The starting design is a 66-residue minibinder that lays a face of its β-sheet against strands of the sporulation protein YabP from Carboxydothermus.

Target sequence: MDEATLHKVEIYDRKTVKLSGIKQVLSFNDQEILVESVQGFVVLKGESLFITGLNLEAGTLIVEGFLKEFTYPEEGVKAKERGKKVWERLFR

Starting binder sequence: MSREFERGGFRIQANARPLPSGRRKWSLVLQPLDRPRAPARFFTREVADEEELEEAIDEAIEEARQ

Folding the sequences together gives this model.
Amino acid sequence: MDEATLHKVEIYDRKTVKLSGIKQVLSFNDQEILVESVQGFVVLKGESLFITGLNLEAGTLIVEGFLKEFTYPEEGVKAKERGKKVWERLFR
Amino acid sequence: MSREFERGGFRIQANARPLPSGRRKWSLVLQPLDRPRAPARFFTREVADEEELEEAIDEAIEEARQ
């Protein structure tokens, strides 16, 4: 399976998230991770989040912690296109 | 524990989590400042203290400059 061009999300026990089709990590901290995937932007929100693996050549990302929210923020994409004001509100 | 700062031509995002051994595992994501669309580089390192963390950051910068 070509993980660089196929976006998959696997969530185990809300504690491990494995993603494919990841193009870039835009920001991360222990409560929030913003990434760009081949299917759009992805936001993970939680507690004690930690990137345990990242291979952008293969397009894979592994996150551990406690997952509270997983979203595809359409407003984040629009804000990025138009100067980021809405995007900054989504990621405060 | 997380940090964000600029060093050596990169925007560096660093997060740690404690290990059962009492050491900390750090994940480092380095994004080139002069090429913001270039893929970020990723490194992990287990460290015992701040001195080892600074060494790990400097090593990551050198490797990312390749």
């Amino acid at each position: 399976m070509d993980e660089a061009t196929l976006h998959k999300v696997e969530i185990y026990d809300r504690k491990t998230v494995k993603l494919s089709g990841i193009k870039q990590v835009l920001s991360f901290n222990d409560q929030e991770i913003l990434v760009e995937s081949v299917q759009g932007f992805v936001v993970l929100k939680g507690e004690s989040l930690f990137i345990t693996g990242l291979n952008l050549e293969a397009g894979t990302l592994i996150v551990e912690g406690f997952l509270k929210e997983f979203t595809y923020p359409e407003e984040g994409v629009k804000a990025k296109e138009r100067g980021k004001k809405v995007w900054e509100r989504l990621f405060r | 524990m997380s940090r964000e700062f600029e060093r050596g031509g990169f925007r560096i995002q660093a997060n740690a989590r404690p290990l059962p051994s009492g050491r900390r595992k750090w994940s480092l994501v380095l994004q080139p400042l002069d090429r913001p669309r270039a893929p970020a580089r990723f490194f992990t390192r287990e460290v015992a203290d701040e001195e080892e963390l600074e060494e790990a950051i400097d090593e990551a910068i050198e490797e990312a400059r390749q």

On the binder's second strand, Gln13 rests against target Ser27 and Phe28 and hydrogen-bonds to the backbone of the latter. Binder Asn15 meets target Phe28, Asn29 and Phe50, while binder Arg17 lies against Phe50 and forms a salt bridge with target Glu64. On the binder's third strand, Lys25 and Ser27 also touch target Phe50, the serine hydrogen-bonds to the backbone of target Ile51, and Val29 sits against target Phe28. Phe42, on the binder's fourth strand, covers the target from Ile51 to Leu54, and binder Ser2 touches target Asn29.

All structures and binding effects here are computed rather than measured, so they may be mistaken. Each step mutates the best design so far, and mutations always refer to the binder.

The first step is Val29→Ile, and its predicted effect on binding is favorable. Valine at this third-strand position contacts only target Phe28, whereas isoleucine keeps that contact and also reaches target Val25 and Leu54. The extra carbon probably fills out a hydrophobic patch while preserving the β-branched shape that suits a strand. Ile29 is carried forward.

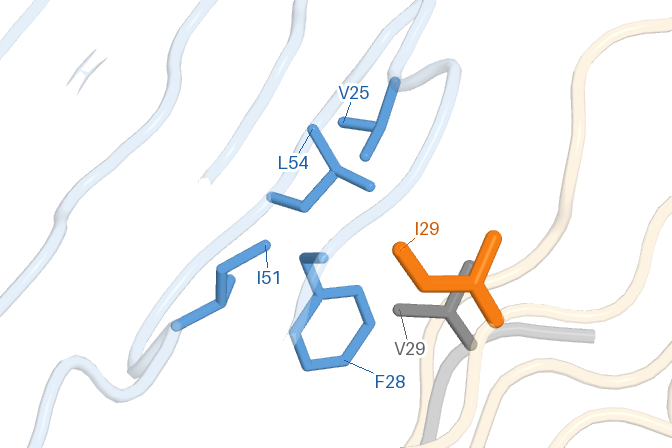
Val29→Ile, with the old side chain in gray, the new one in orange, and target Val25, Phe28, Ile51 and Leu54 in blue. Throughout, dashed lines are the polar contacts of just the one model drawn; the text goes by what most predictions agree on, which may be fewer bonds.

With Gln13→Met, binding to the target appears enhanced in the prediction. Going into this step, the glutamine on the second strand leans on target Phe28. Methionine lies along target Val25, Leu26 and Ser27 instead. A flexible, nonpolar side chain may settle onto this strand more easily than an amide, which has to give up water when buried. Met13 is kept.

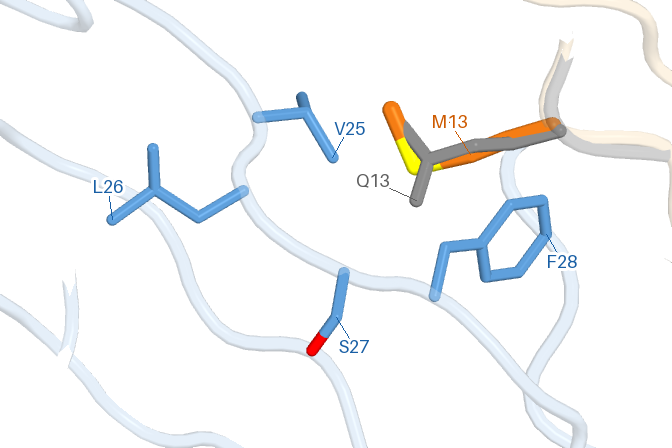
Gln13→Met beside target Val25, Leu26, Ser27 and Phe28.

The binder is next changed by Ala16→Ile, and a large impairment of predicted binding follows. Both residues only graze target Phe50 from the second strand, so the contacts do not explain the loss. One possibility is that the bulkier side chain disturbs the binder's own packing. The mutation is dropped.

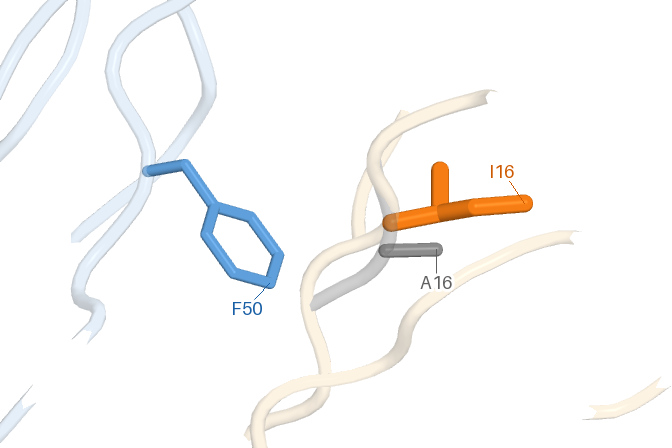
Ala16→Ile, shown with target Phe50.

For Ala40→Leu, the computed effect on binding is unfavorable. Alanine in this binder loop hardly reaches target Leu56, while leucine makes contact with target Gln24, Val25 and Leu56. Touching more of the target does not necessarily help, and here the larger residue may be accommodated at some cost to the loop's shape. Ala40 stays.

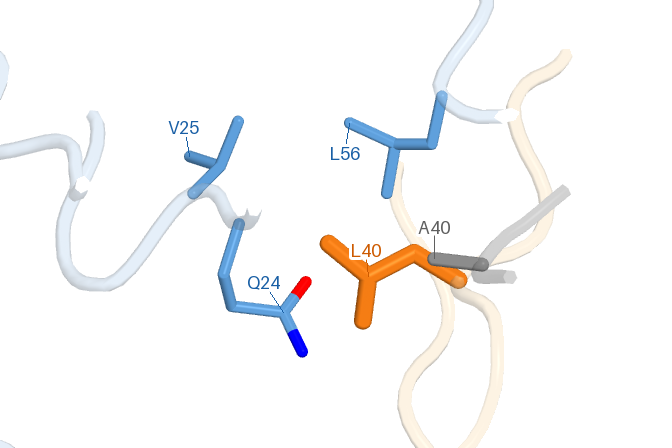
Ala40→Leu near target Gln24, Val25 and Leu56.

In the presence of Ala16→Pro/Lys25→Glu, modelled binding is stronger. Proline remains at the fringe of target Phe50, as alanine is, and glutamate on the third strand rests on that ring just as lysine does. Nearby, binder Ser27 gains a contact with target Phe28. Proline may restrain the backbone usefully, or glutamate may offset the positive charge of binder Arg17, but neither mutation is tested alone. Both are carried forward.

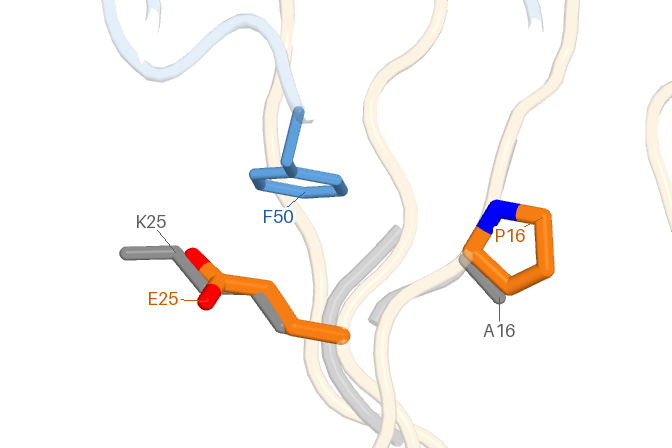
Ala16→Pro/Lys25→Glu, shown with target Phe50.

Arg11→Ile brings no net change in predicted binding. The arginine, on the second strand, has no persistent partner on the target at this stage, while isoleucine meets Val86, Trp87 and Leu90 in the target's helical end region. The hydrophobic match looks reasonable, and the contacts leave it unclear why it yields no gain. Arg11 is retained.

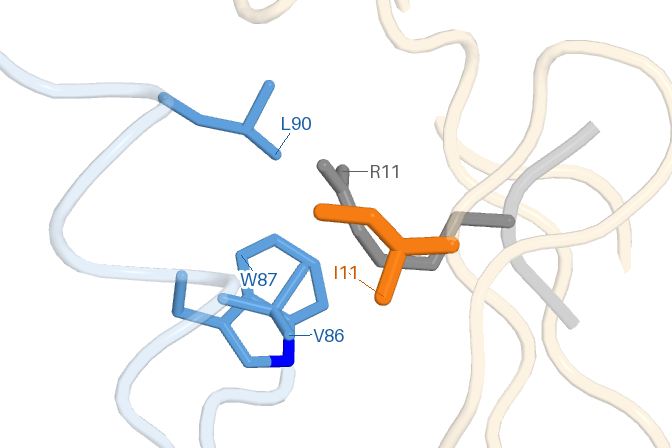
Arg11→Ile with target Val86, Trp87 and Leu90.

The expected effect of Phe42→Leu on binding is unfavorable. From the fourth strand, phenylalanine spans target Ile51, Thr52, Gly53 and Leu54, and leucine loses the contact with Thr52. Glycine leaves the target's backbone exposed here, and a broad, flat ring probably covers such a surface better than a smaller, branched side chain. Phe42 remains.

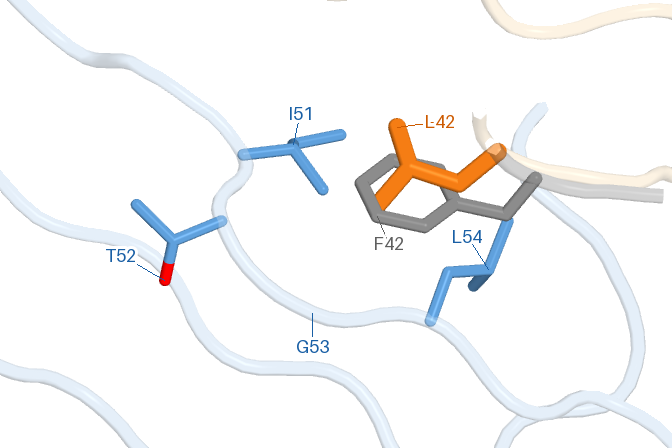
Phe42→Leu over target Ile51, Thr52, Gly53 and Leu54.

With Arg17→Ile/Ile29→Trp, predicted binding is greatly diminished. The variant cannot be placed reliably on the target, so its contacts are unknown. Isoleucine cannot reproduce the arginine's salt bridge to target Glu64, and tryptophan may be too large for the spot that Ile29 occupies by target Val25 and Leu54. Either change or both could be responsible, and neither is kept.

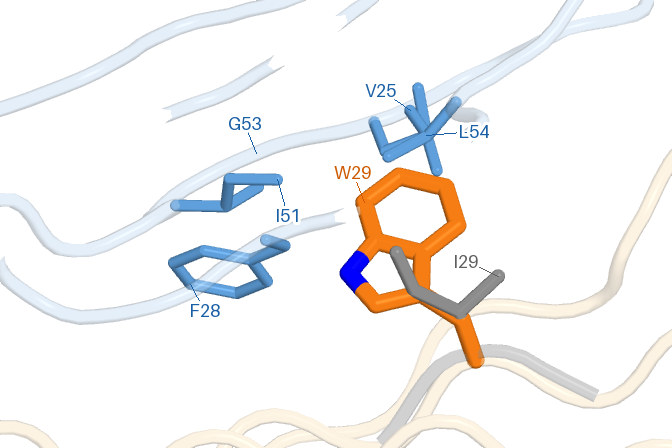
Ile29→Trp, with the variant overlaid on the earlier design's pose, among target Val25, Phe28, Ile51, Gly53 and Leu54.

The third strand is then changed by Glu25→His/Ser27→Thr, and computed binding is severely impaired. Histidine still touches target Phe50. Threonine retains the serine's contacts with target Phe28 and Phe50 and its hydrogen bond to the Ile51 backbone, and binder Arg11 even gains a hydrogen bond to the backbone of target Leu26. These contacts do not account for the drop, though the lost negative charge or crowding by threonine's methyl group might. Binder Glu25 and Ser27 stay.

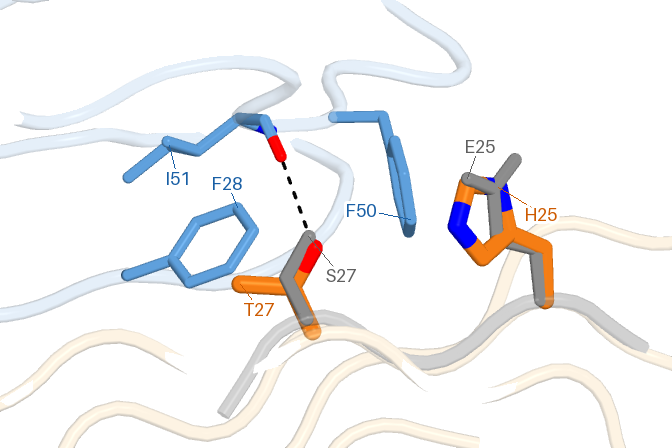
Glu25→His/Ser27→Thr beside target Phe28, Phe50 and Ile51.

For Arg11→Pro/Pro39→Glu, the predicted effect on binding is essentially null. Pro11 nestles against target Trp87, Leu90 and Phe91. Binder Glu4 also picks up target Leu90, and binder Met13 and Gln31 pick up target Trp87. In the binder loop, however, Glu39 gives up the proline's contact with target Glu57, perhaps because like charges repel. Gains and losses may cancel, or both may matter little. The pair is not adopted.

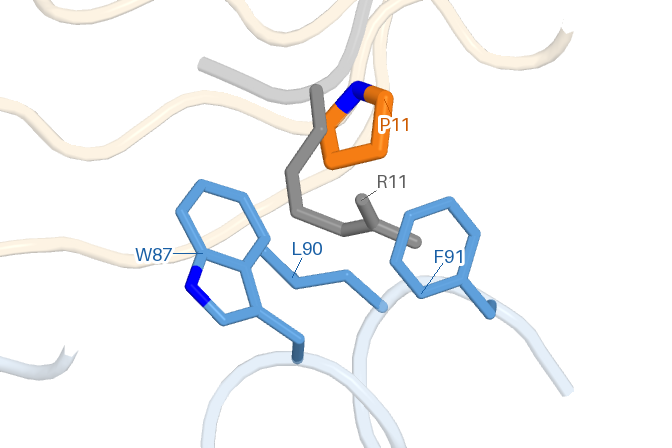
Arg11→Pro with target Trp87, Leu90 and Phe91.

When Glu25→Asp/Ala40→Pro is introduced, binding appears much weaker in the model. Aspartate keeps the contact with target Phe50, and proline sits more fully against target Leu56 than alanine does. Binder Met13 and Ile29 gain contact with target Phe28, and binder Asn15 with target Asn29, so lost packing is no evident explanation. The shorter acid may place its charge poorly, or proline may strain the loop. Both mutations are discarded.

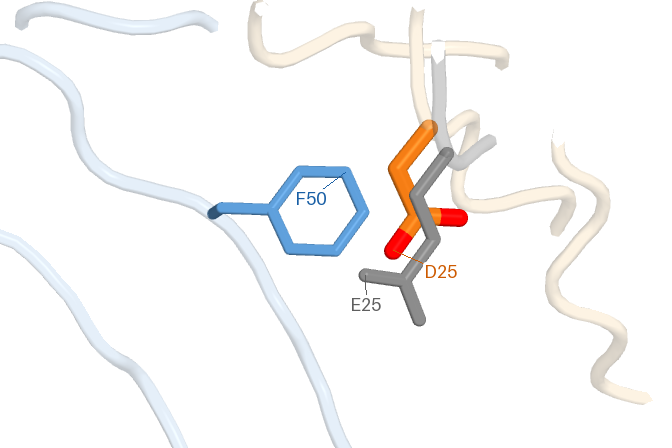
Glu25→Asp next to target Phe50.

Arg17→Lys leads to a large loss of predicted binding. Lysine still lies against target Phe50, but the salt bridge to target Glu64 disappears, as does the contact between binder Ser27 and target Phe28. Since the charge is unchanged, the likely difference is arginine's longer reach and its flat guanidinium group, which pairs well with a carboxylate. Arg17 is retained.

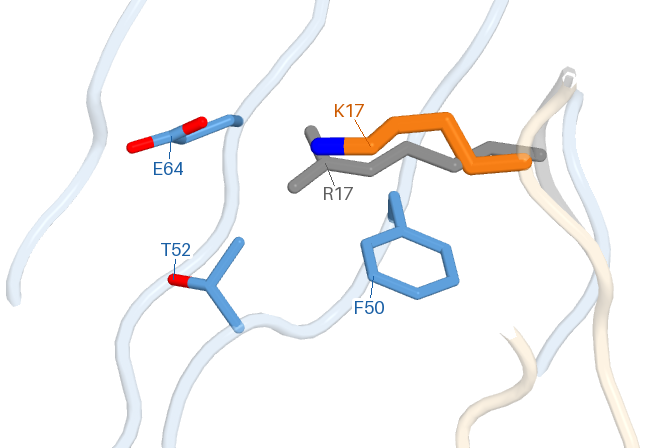
Arg17→Lys with target Phe50, Thr52 and Glu64.

The computed effect of Glu4→Asp/Pro39→Leu on binding is favorable. On the first strand, glutamate only brushes target Val86, whereas aspartate lies against Trp87, Leu90 and Phe91 of the target helix. In the loop, leucine keeps the proline's contact with target Glu57 and adds target Leu56, a plausible hydrophobic gain. Binder Arg11 also forms a hydrogen bond to the backbone of target Leu26. The benefit cannot be assigned to either mutation alone, and both enter the best design so far.

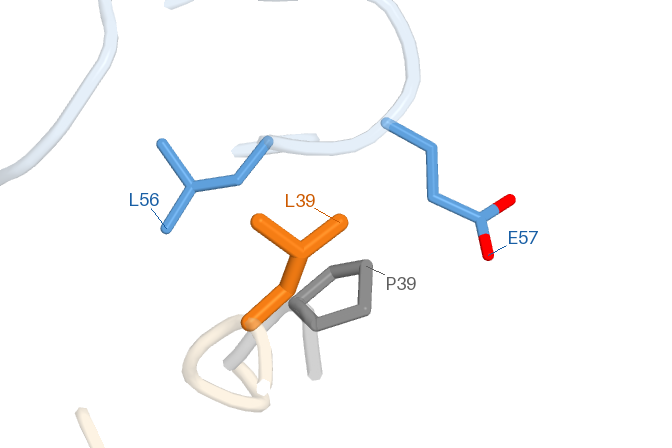
Pro39→Leu beside target Leu56 and Glu57.

In the presence of Trp26→Asp/Gln31→His, predicted binding is diminished. Both third-strand positions are marginal to the interface before and after, with residue 26 skimming target Phe50 and residue 31 skimming target Gln24. The contacts offer no explanation, although replacing a large aromatic residue with a small charged one could weaken the binder's fold. The pair is set aside.

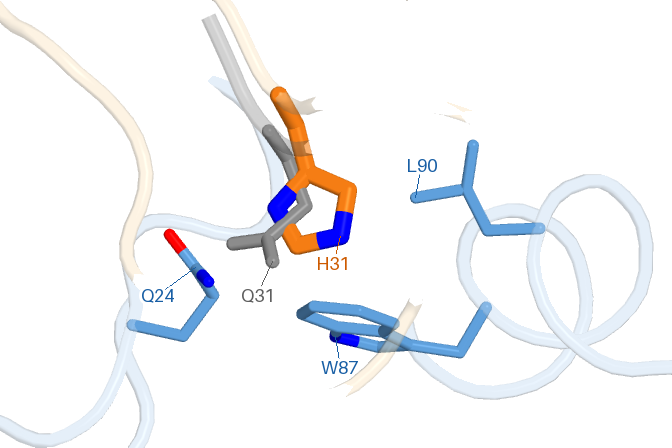
Gln31→His, shown with target Gln24, Trp87 and Leu90.

Changing the binder by Ala38→Glu has no net effect on modelled binding. Neither residue makes a lasting contact with the target from this loop position, so the added charge probably stays in solvent. Ala38 is left in place.

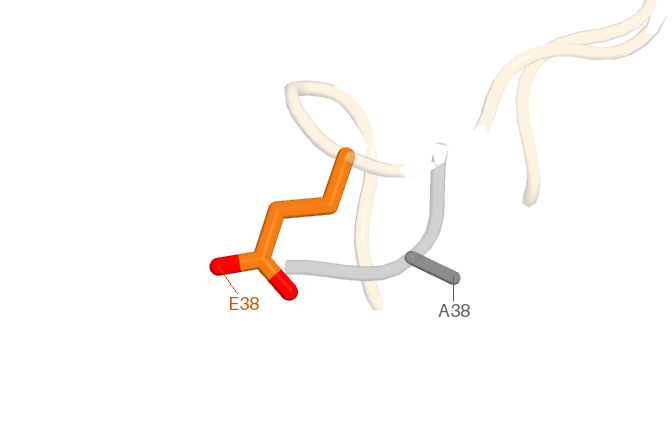
Ala38→Glu, with no target residue near enough to be drawn.

For Ala40→Ile, the predicted effect on binding is strongly unfavorable. Isoleucine contacts target Gln24 and Leu56, where alanine only grazes the latter. At the same time, binder Leu39 loses target Leu56 and Glu57, and binder Met13 loses target Val25. Together with the earlier leucine variant, this suggests that bulk at position 40 disturbs the fit of the surrounding interface. Ala40 stays.

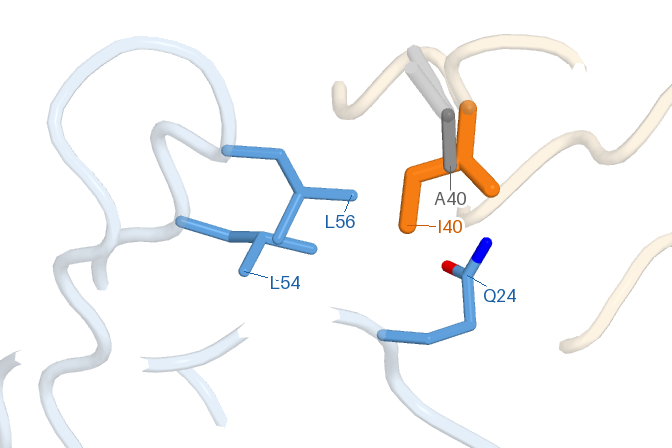
Ala40→Ile near target Gln24, Leu54 and Leu56.

The best design overall carries Glu4→Asp/Gln13→Met/Ala16→Pro/Lys25→Glu/Val29→Ile/Pro39→Leu. It is predicted to bind far better than the starting design, and its interface is modelled with confidence.

Final binder sequence: MSRDFERGGFRIMANPRPLPSGRREWSLILQPLDRPRALARFFTREVADEEELEEAIDEAIEEARQ

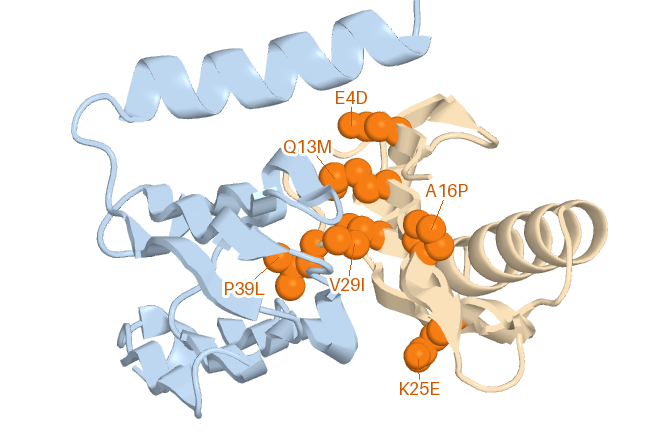
The whole final complex, with the target in pale blue, the binder in pale orange, and side chains that differ from the start as orange spheres.

Against this target, the predictions favor a sheet that covers the exposed strands with well-fitted nonpolar side chains. That means a flexible methionine at binder position 13 along target Val25 and Ser27, an isoleucine at 29 against target Val25 and Leu54, and an aromatic ring at 42 over target Ile51 to Leu54. Around target Phe50 they favor specific polar residues on the binder: arginine at 17 for the salt bridge to target Glu64, a small serine at 27 bonded to the target's Ile51 backbone, and glutamate at 25 together with proline at 16. The evidence for those last three comes only from paired mutations. Binder Arg11 and Asn15 add hydrogen bonds to the backbone of target Leu26 and Phe28, respectively, though Arg11 appears replaceable.

At the edges, the predictions favor binder Leu39 against target Leu56 and Glu57, in combination with Asp4, which joins binder Phe5 and Glu6 on the target's helical patch of Trp87, Leu90 and Phe91. They disfavor leucine or isoleucine in place of the binder's small Ala40, isoleucine at 16, lysine at 17 and leucine at 42. Tryptophan at 29, histidine or aspartate at 25, threonine at 27 and loss of Trp26 are also suspect, although each is seen only alongside another mutation. Added contact alone is a poor guide to predicted binding, and even a conservative swap can be costly where side-chain shape and reach matter.